User: The target is the DNA mimic protein DMP19 C-terminal domain-containing protein from Blastococcus sp. TF02-9, possibly just one domain of it. How does the starting nanobody sit on it?

Target: MGHRVLGHPWRTGALPRVVCMTSVDVWSLYKTHADDRSLLSPAQRQVMAVCDWRQEVNADGFENYFRAWGGDTAEEALALLPTVLGDDWAKLLREGMDLLGSPYPIDADSRTNRIDQGQFTDALNGLDERFYALEGSTDADARLNDFVRTEAVGEWPPQNRGPERSFFGRLRRQR

Starting nanobody: DVQLQASGGGSVQAGGSLRLSCVASQNISLFWNMGWYRQVPGSQRERVALIFRSFPFYAGSVEGRFTISRDNAKNSIYLQMNNLKPEDSAVYYCRAGRGEKYWGQGTQVTVSS

Computed backbone of the complex, before any changes:
Amino acid sequence: MGHRVLGHPWRTGALPRVVCMTSVDVWSLYKTHADDRSLLSPAQRQVMAVCDWRQEVNADGFENYFRAWGGDTAEEALALLPTVLGDDWAKLLREGMDLLGSPYPIDADSRTNRIDQGQFTDALNGLDERFYALEGSTDADARLNDFVRTEAVGEWPPQNRGPERSFFGRLRRQR
Amino acid sequence: DVQLQASGGGSVQAGGSLRLSCVASQNISLFWNMGWYRQVPGSQRERVALIFRSFPFYAGSVEGRFTISRDNAKNSIYLQMNNLKPEDSAVYYCRAGRGEKYWGQGTQVTVSS
Repeated sequence: MGHRVLGHPWRTGALPRVVCMTSVDVWSLYKTHADDRSLLSPAQRQVMAVCDWRQEVNADGFENYFRAWGGDTAEEALALLPTVLGDDWAKLLREGMDLLGSPYPIDADSRTNRIDQGQFTDALNGLDERFYALEGSTDADARLNDFVRTEAVGEWPPQNRGPERSFFGRLRRQR
Repeated sequence: DVQLQASGGGSVQAGGSLRLSCVASQNISLFWNMGWYRQVPGSQRERVALIFRSFPFYAGSVEGRFTISRDNAKNSIYLQMNNLKPEDSAVYYCRAGRGEKYWGQGTQVTVSS
């Protein structure tokens, strides 16, 4: 098992390698920056938004993503998806957003009201199944890791700066 | 259907440690989303720790004290809980899946002052 020292365990079977500089991975960046994005570039915010989507849907599905503050960044995620993960991923998120209407409701309360008024449960569950199929057939972590190392994304701030520096800023008052 | 068996709960003094285990009836290498949730009576179940593929996430209240891990060879996930506080007292549930969401039976953790 040869590994970069990333903040998470590695699968077995990797051969030892001559020193490869430890590189920051997308989930370490997410942990560091997700709570305060005010100093991030547009490309960096788009990466965070794709992480919002992937993390929430993998945990609790599209419905939870849209009801939670993770859904606030759906448009930023959509902007990056064709470039990093491909059109199939972008179409999937677009279909979910379209269920909630046009224009897409930015705030979680509006999205929750729309879901409560609609009959979207079967459609959202179908999107979940397609999402999990894409995750199973795509190494999305590798693609995002490659992308965050490009010059187009640029240097990340050394630490979060802004008025809200705690996890509470992201999760307050949701039921 | 996948069955999950959680165990390892118990009573400890504040500052103590416990290790929760969750054994799956199927090969967990098929699941990339596994985690631990907890519930205090009268409250909603809350997320405690999650492994998405290989990367762990933690609730802010447990960061630095709890460690989630998986062992595919034993079909198990674990939650190492250190420096336990009375606020950590709850029924802990494991969860796993890929699209379907399977829940384990809860295991009680009680932390006394």

Reply: It has no reliably predicted position, so its contacts are unknown. All structures and outcomes here are computed rather than measured. Residues are numbered sequentially along each chain, not by an antibody scheme.

User: What does W32->L do in the binder's CDR1?

Reply: It is predicted to diminish binding. Leucine keeps the position hydrophobic but gives up tryptophan's broad ring. Neither version has a dependable pose, so contacts cannot explain the loss. The starting design remains the incumbent, the best so far and the parent of the next mutant.

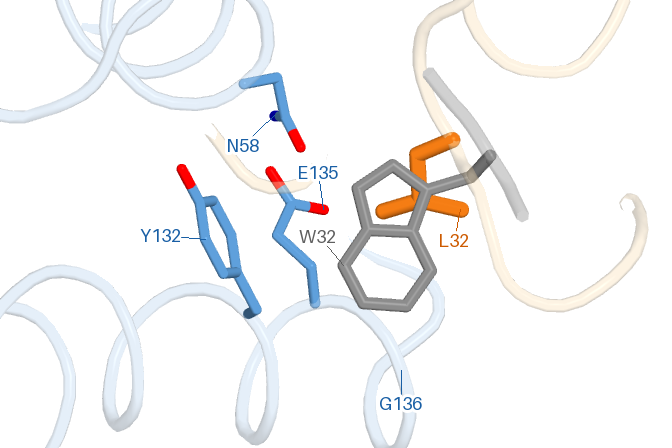
W32->L, with the old side chain in gray, the new one in orange and target residues N58, Y132, E135 and G136 in blue. Only one of the repeated predictions is pictured each time, with dashes for its possible hydrogen bonds; only those that persist from model to model count as bonds in the text.

User: And R95->L, in CDR3?

Reply: This mutation is computed to be about neutral, and it is not kept. It replaces a positive charge with a shorter, nonpolar side chain, leaving the binder's placement uncertain.

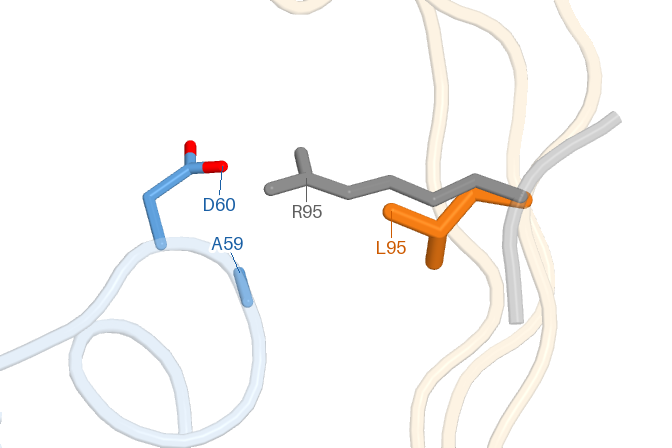
R95->L with target residues A59 and D60.

User: What about W32->Q?

Reply: It is expected to hurt. Polar glutamine, like nonpolar leucine, falls short of tryptophan in this background. There are no trustworthy contacts to say why, and the incumbent stays.

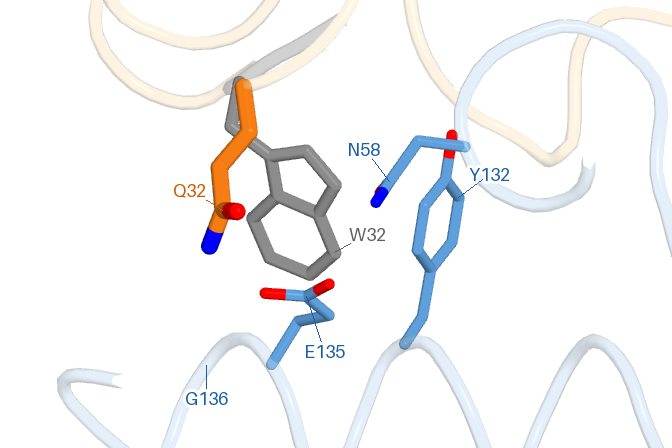
W32->Q with target residues N58, Y132, E135 and G136.

User: How does F57->D fare in CDR2?

Reply: It is computed to be unfavorable and is dropped. An aromatic ring becomes a small, negatively charged group that is costly to bury, though without a settled pose that explanation is a guess.

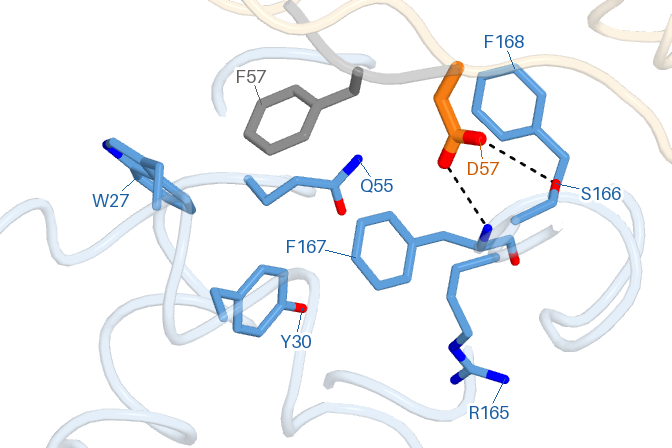
F57->D with target residues including W27, Y30, Q55, F167 and F168.

User: What happens with R53->Y, in the same loop?

Reply: This swap is predicted to diminish binding, so it is not carried forward. A flexible, charged side chain gives way to a neutral aromatic one, but neither design is placed well enough to identify its partners.

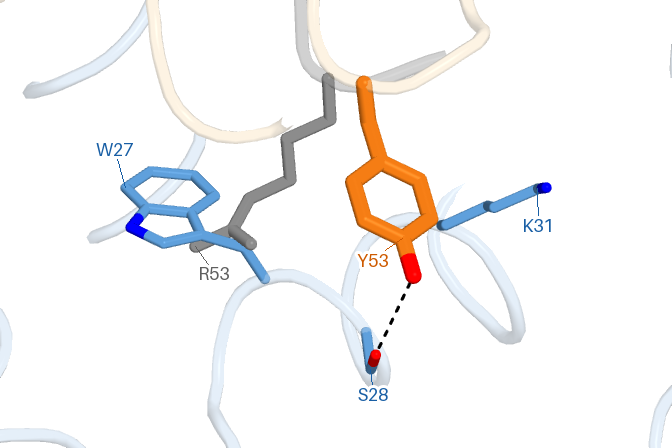
R53->Y, with the old binder laid onto the new pose, beside target residues W27, S28 and K31.

User: Suppose F52->L and F57->W come together in CDR2?

Reply: The pair is expected to hurt. One ring is removed and another enlarged, and the pose remains unresolved. Neither mutation can be blamed separately, and the starting design is still the incumbent.

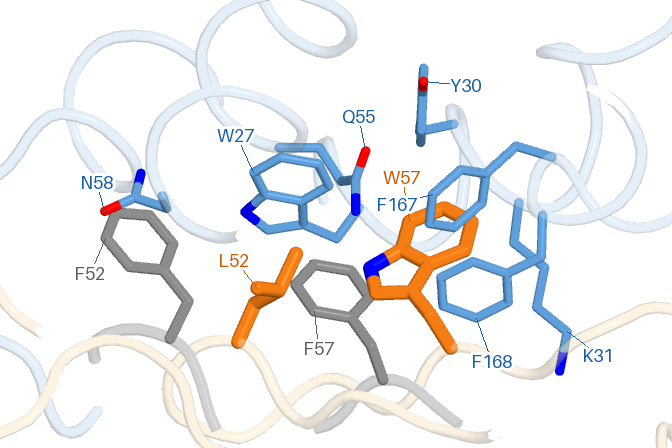
F52->L and F57->W with target residues including W27, Y30, K31, Q55 and N58.

User: Suppose N33->A in CDR1 comes with F55->T in CDR2?

Reply: Together they are predicted to boost binding greatly. Where there was no reliable placement, there is now a well-defined one: the binder's A33 rests against target N58 and A59, and its T55 lies against target W27. Both side chains are smaller than before, which may let the loops settle closer to the target, but the credit belongs to the pair. This mutant becomes the incumbent.

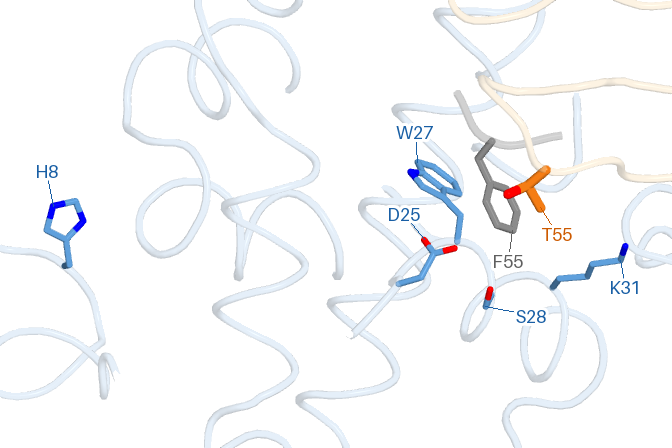
F55->T with target residues H8, D25, W27, S28 and K31.

User: On that background, what does F52->R do?

Reply: It is computed to be strongly unfavorable. The binder's F52 sits against target W27 and N58, and with arginine the defined pose disappears. A flexible, charged chain is probably a poor substitute for a flat ring on this surface. F52 is retained.

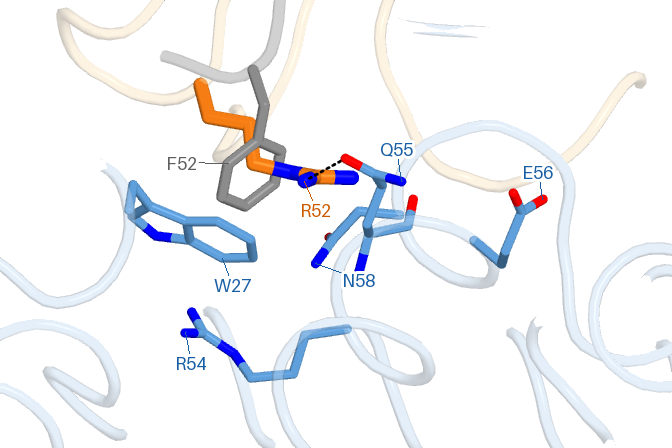
F52->R with target residues W27, R54, Q55, E56 and N58.

User: How about F57->I with G97->E in CDR3?

Reply: The combination is expected to hurt badly and is discarded. In the incumbent, F57 nestles among target Y30, K31, F167 and F168, while G97 just grazes target N58 and A59. The mutant cannot be placed reliably. Losing the ring, adding bulk and charge where glycine had neither, or both could be responsible.

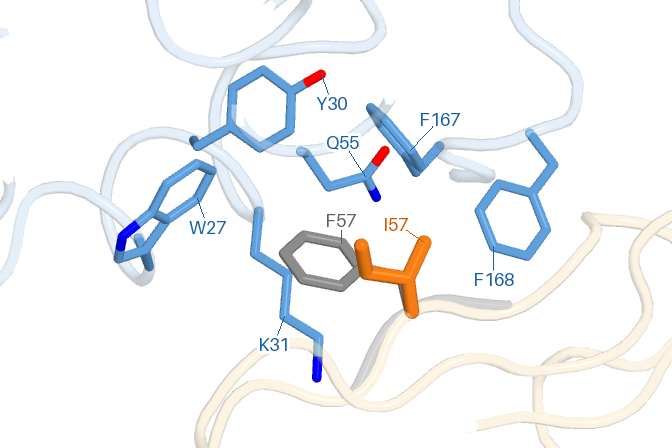
F57->I, with the mutant laid onto the earlier design's pose, among target residues including W27, Y30, K31 and F168.

User: What is the effect of W32->V?

Reply: It is predicted to boost binding, and V32 joins the incumbent. Tryptophan and valine both lean on target N58, so the contacts do not explain the gain. A compact, beta-branched side chain may suit the loop here. Leucine and glutamine were assessed before A33 and T55 arrived, so this is no general rule that smaller is better.

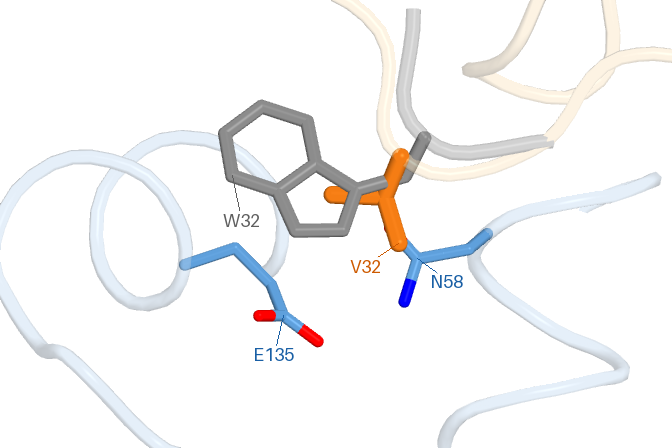
W32->V with target residues N58 and E135.

User: And P56->T, in CDR2?

Reply: This mutation is predicted to diminish binding sharply. Either residue hydrogen-bonds through its backbone to target K31, but the pose shifts. Proline restricts backbone rotation, so it plausibly holds the loop in a shape that threonine does not maintain. P56 stays.

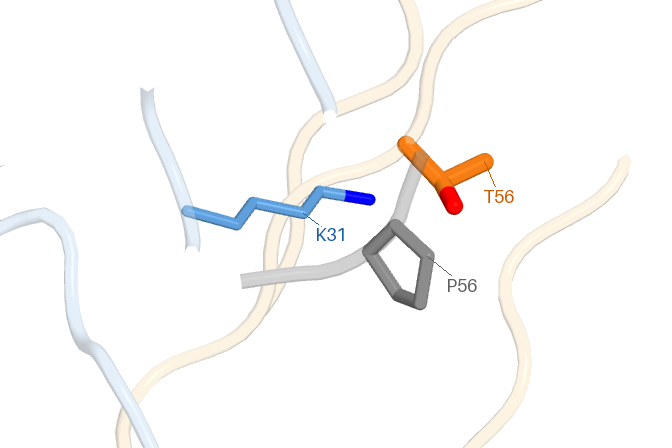
P56->T with target residue K31.

User: What does R53->S do?

Reply: It is computed to be favorable, giving a new incumbent. The binder's R53 forms a salt bridge with target D141, whereas serine only brushes target D25, W27 and D141.

The pose also moves. Binder framework residue Y37 trades its hydrogen bond and packing with target D60 for a hydrogen bond to the backbone of target A59. Binder R47 gains contact with that alanine, and binder A33 leaves target N58. A small side chain may permit a reseating worth more than the salt bridge, consistent with bulky tyrosine offering no benefit earlier.

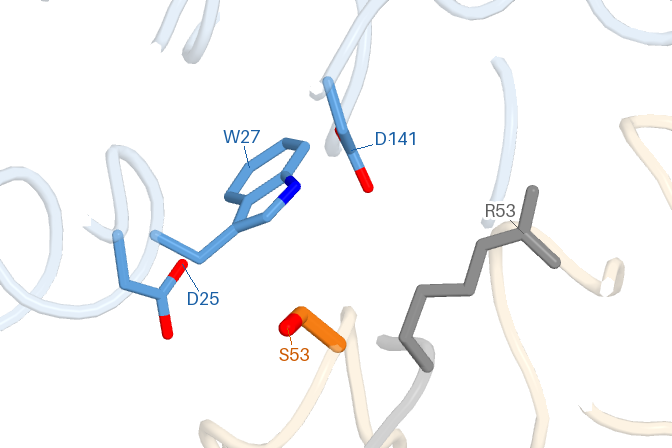
R53->S with target residues D25, W27 and D141.

User: How does F52->Y compare?

Reply: It is expected to make little difference. Phenylalanine contacts target W27, Q55 and N58. Tyrosine keeps W27 and Q55 and hydrogen-bonds to the latter's side chain and backbone. Elsewhere, binder Y37 regains its hydrogen bond to target D60, but binder R47 and L50 lose their packing against target A59. The new polar bonds may merely offset lost packing and the cost of shedding water. The incumbent keeps F52.

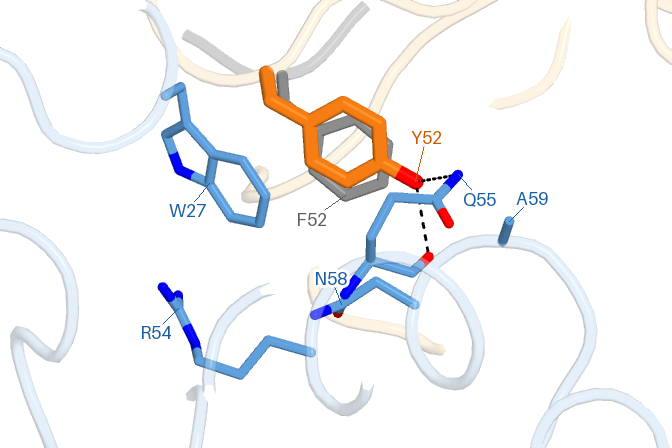
F52->Y with target residues W27, R54, Q55, N58 and A59.

User: What about L50->W, in CDR2?

Reply: It is computed to be unfavorable, so L50 remains. Leucine rests on target A59, while tryptophan instead hydrogen-bonds to target Q55 and reaches F168. Binder Y37 recovers its bond and packing with target D60, but binder T55 loses a hydrogen bond to target D25. The large ring may disturb the fit around it, despite the added contacts.

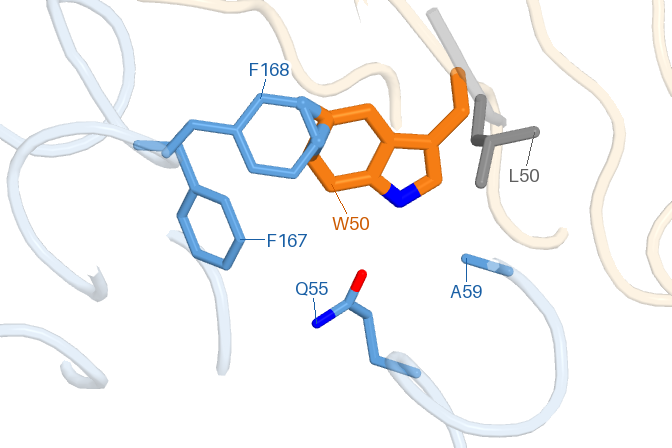
L50->W with target residues Q55, A59, F167 and F168.

User: And F52->W together with G99->L in CDR3?

Reply: These are predicted to diminish binding, and neither is kept. W52 preserves the contacts with target W27, Q55 and N58 and adds R54. G99 skims target N58 and Y132, whereas L99 finds no consistent partner. Binder V32 also loses contact with target E135, as does binder L50 with target A59. Extra bulk at either position could be unsettling the interface.

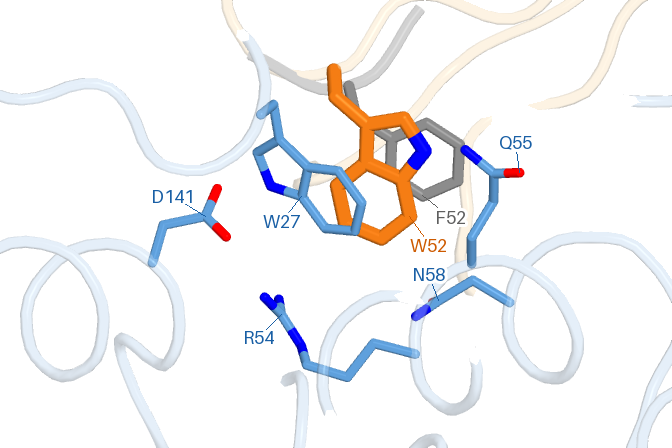
F52->W with target residues W27, R54, Q55, N58 and D141.

User: What follows from K101->P, in CDR3?

Reply: It is expected to help, and this mutant takes over as incumbent. Lysine makes only glancing contact with target D60, G61 and Y132, while proline settles against Y132. Binder R98 gains a hydrogen bond to the backbone of target G136, and binder S53 replaces T55 in bonding to target D25. Proline often pairs well with aromatic rings, and its rigidity may also steady CDR3.

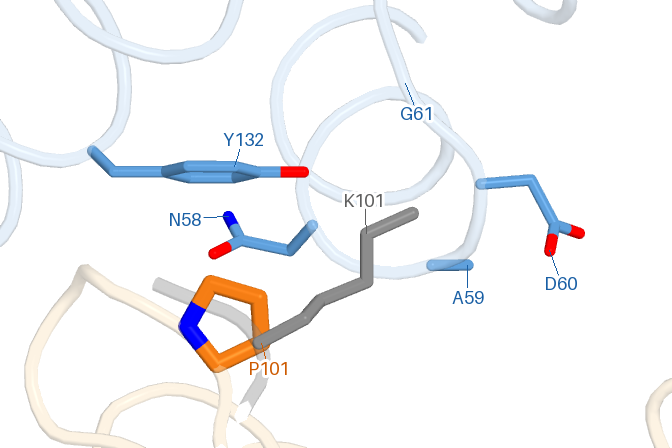
K101->P with target residues N58, A59, D60, G61 and Y132.

User: What does F57->Y do?

Reply: It is computed to be highly unfavorable, and F57 stays. The phenylalanine fits against target W27, Y30 and K31, but the tyrosine mutant has no dependable pose. Since the only difference is a hydroxyl, the site may lack room or a hydrogen-bond partner for it.

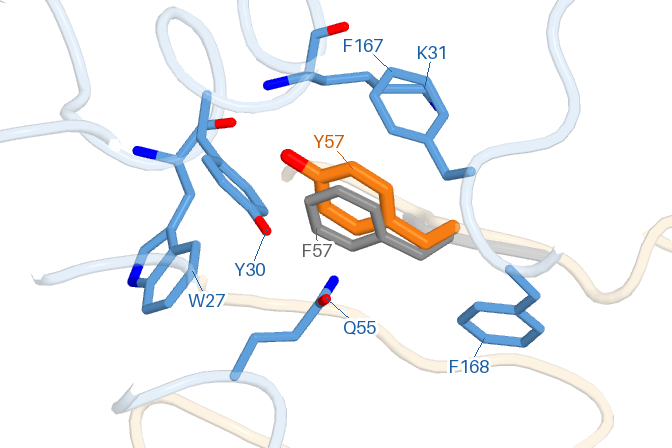
F57->Y, with the mutant laid onto the earlier design's pose, among target residues including W27, Y30, K31 and Q55.

User: Which design is best overall?

Reply: It carries W32->V, N33->A, R53->S, F55->T and K101->P, which together are predicted to boost binding greatly over the start, with a confidently modelled interface.

Final nanobody: DVQLQASGGGSVQAGGSLRLSCVASQNISLFVAMGWYRQVPGSQRERVALIFSSTPFYAGSVEGRFTISRDNAKNSIYLQMNNLKPEDSAVYYCRAGRGEPYWGQGTQVTVSS

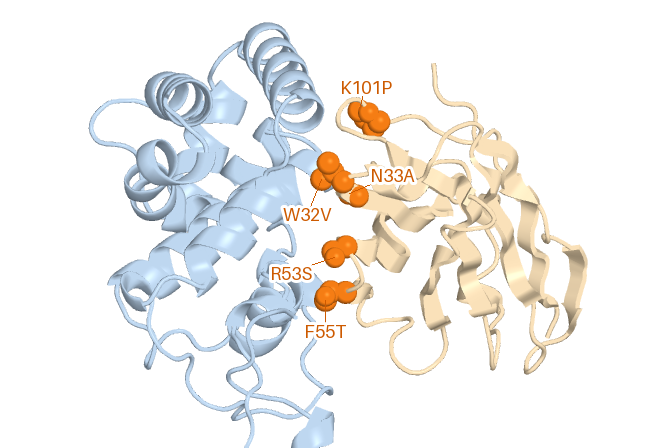
The whole final complex, with the target in pale blue, the binder in pale orange and side chains that differ from the start as orange spheres.

User: What does this target want from a binder?

Reply: The predictions favor an aromatic CDR2 gathered around target W27, with binder F52 also meeting target Q55 and N58, and binder F57 meeting target Y30 and K31. Position 52 tolerates tyrosine, while no replacement tried at 57 appears in a mutant that matches its parent. Between them, small polar residues and a rigid backbone fare best: S53 bonds to target D25, T55 lies against target W27 and K31 and bonds to the S28 backbone, and P56 offers its backbone to target K31.

Around target A59, the favored arrangement has binder L50 supplying moderate hydrophobic bulk, Y37 bonding to the target backbone and positively charged R47 forming salt bridges with target E56 and D60. CDR1 does best with compact V32, against target E135, and with A33, though that was assessed only alongside T55. In CDR3, P101 meets target Y132, while R95 and R98 bond to the backbones of target N58 and G136, respectively.

The predictions argue against arginine at binder position 52, a hydroxyl or negative charge at 57, tryptophan at 50 and threonine in place of P56. They favor preserving the overall fit above adding any single hydrogen bond or keeping any single salt bridge.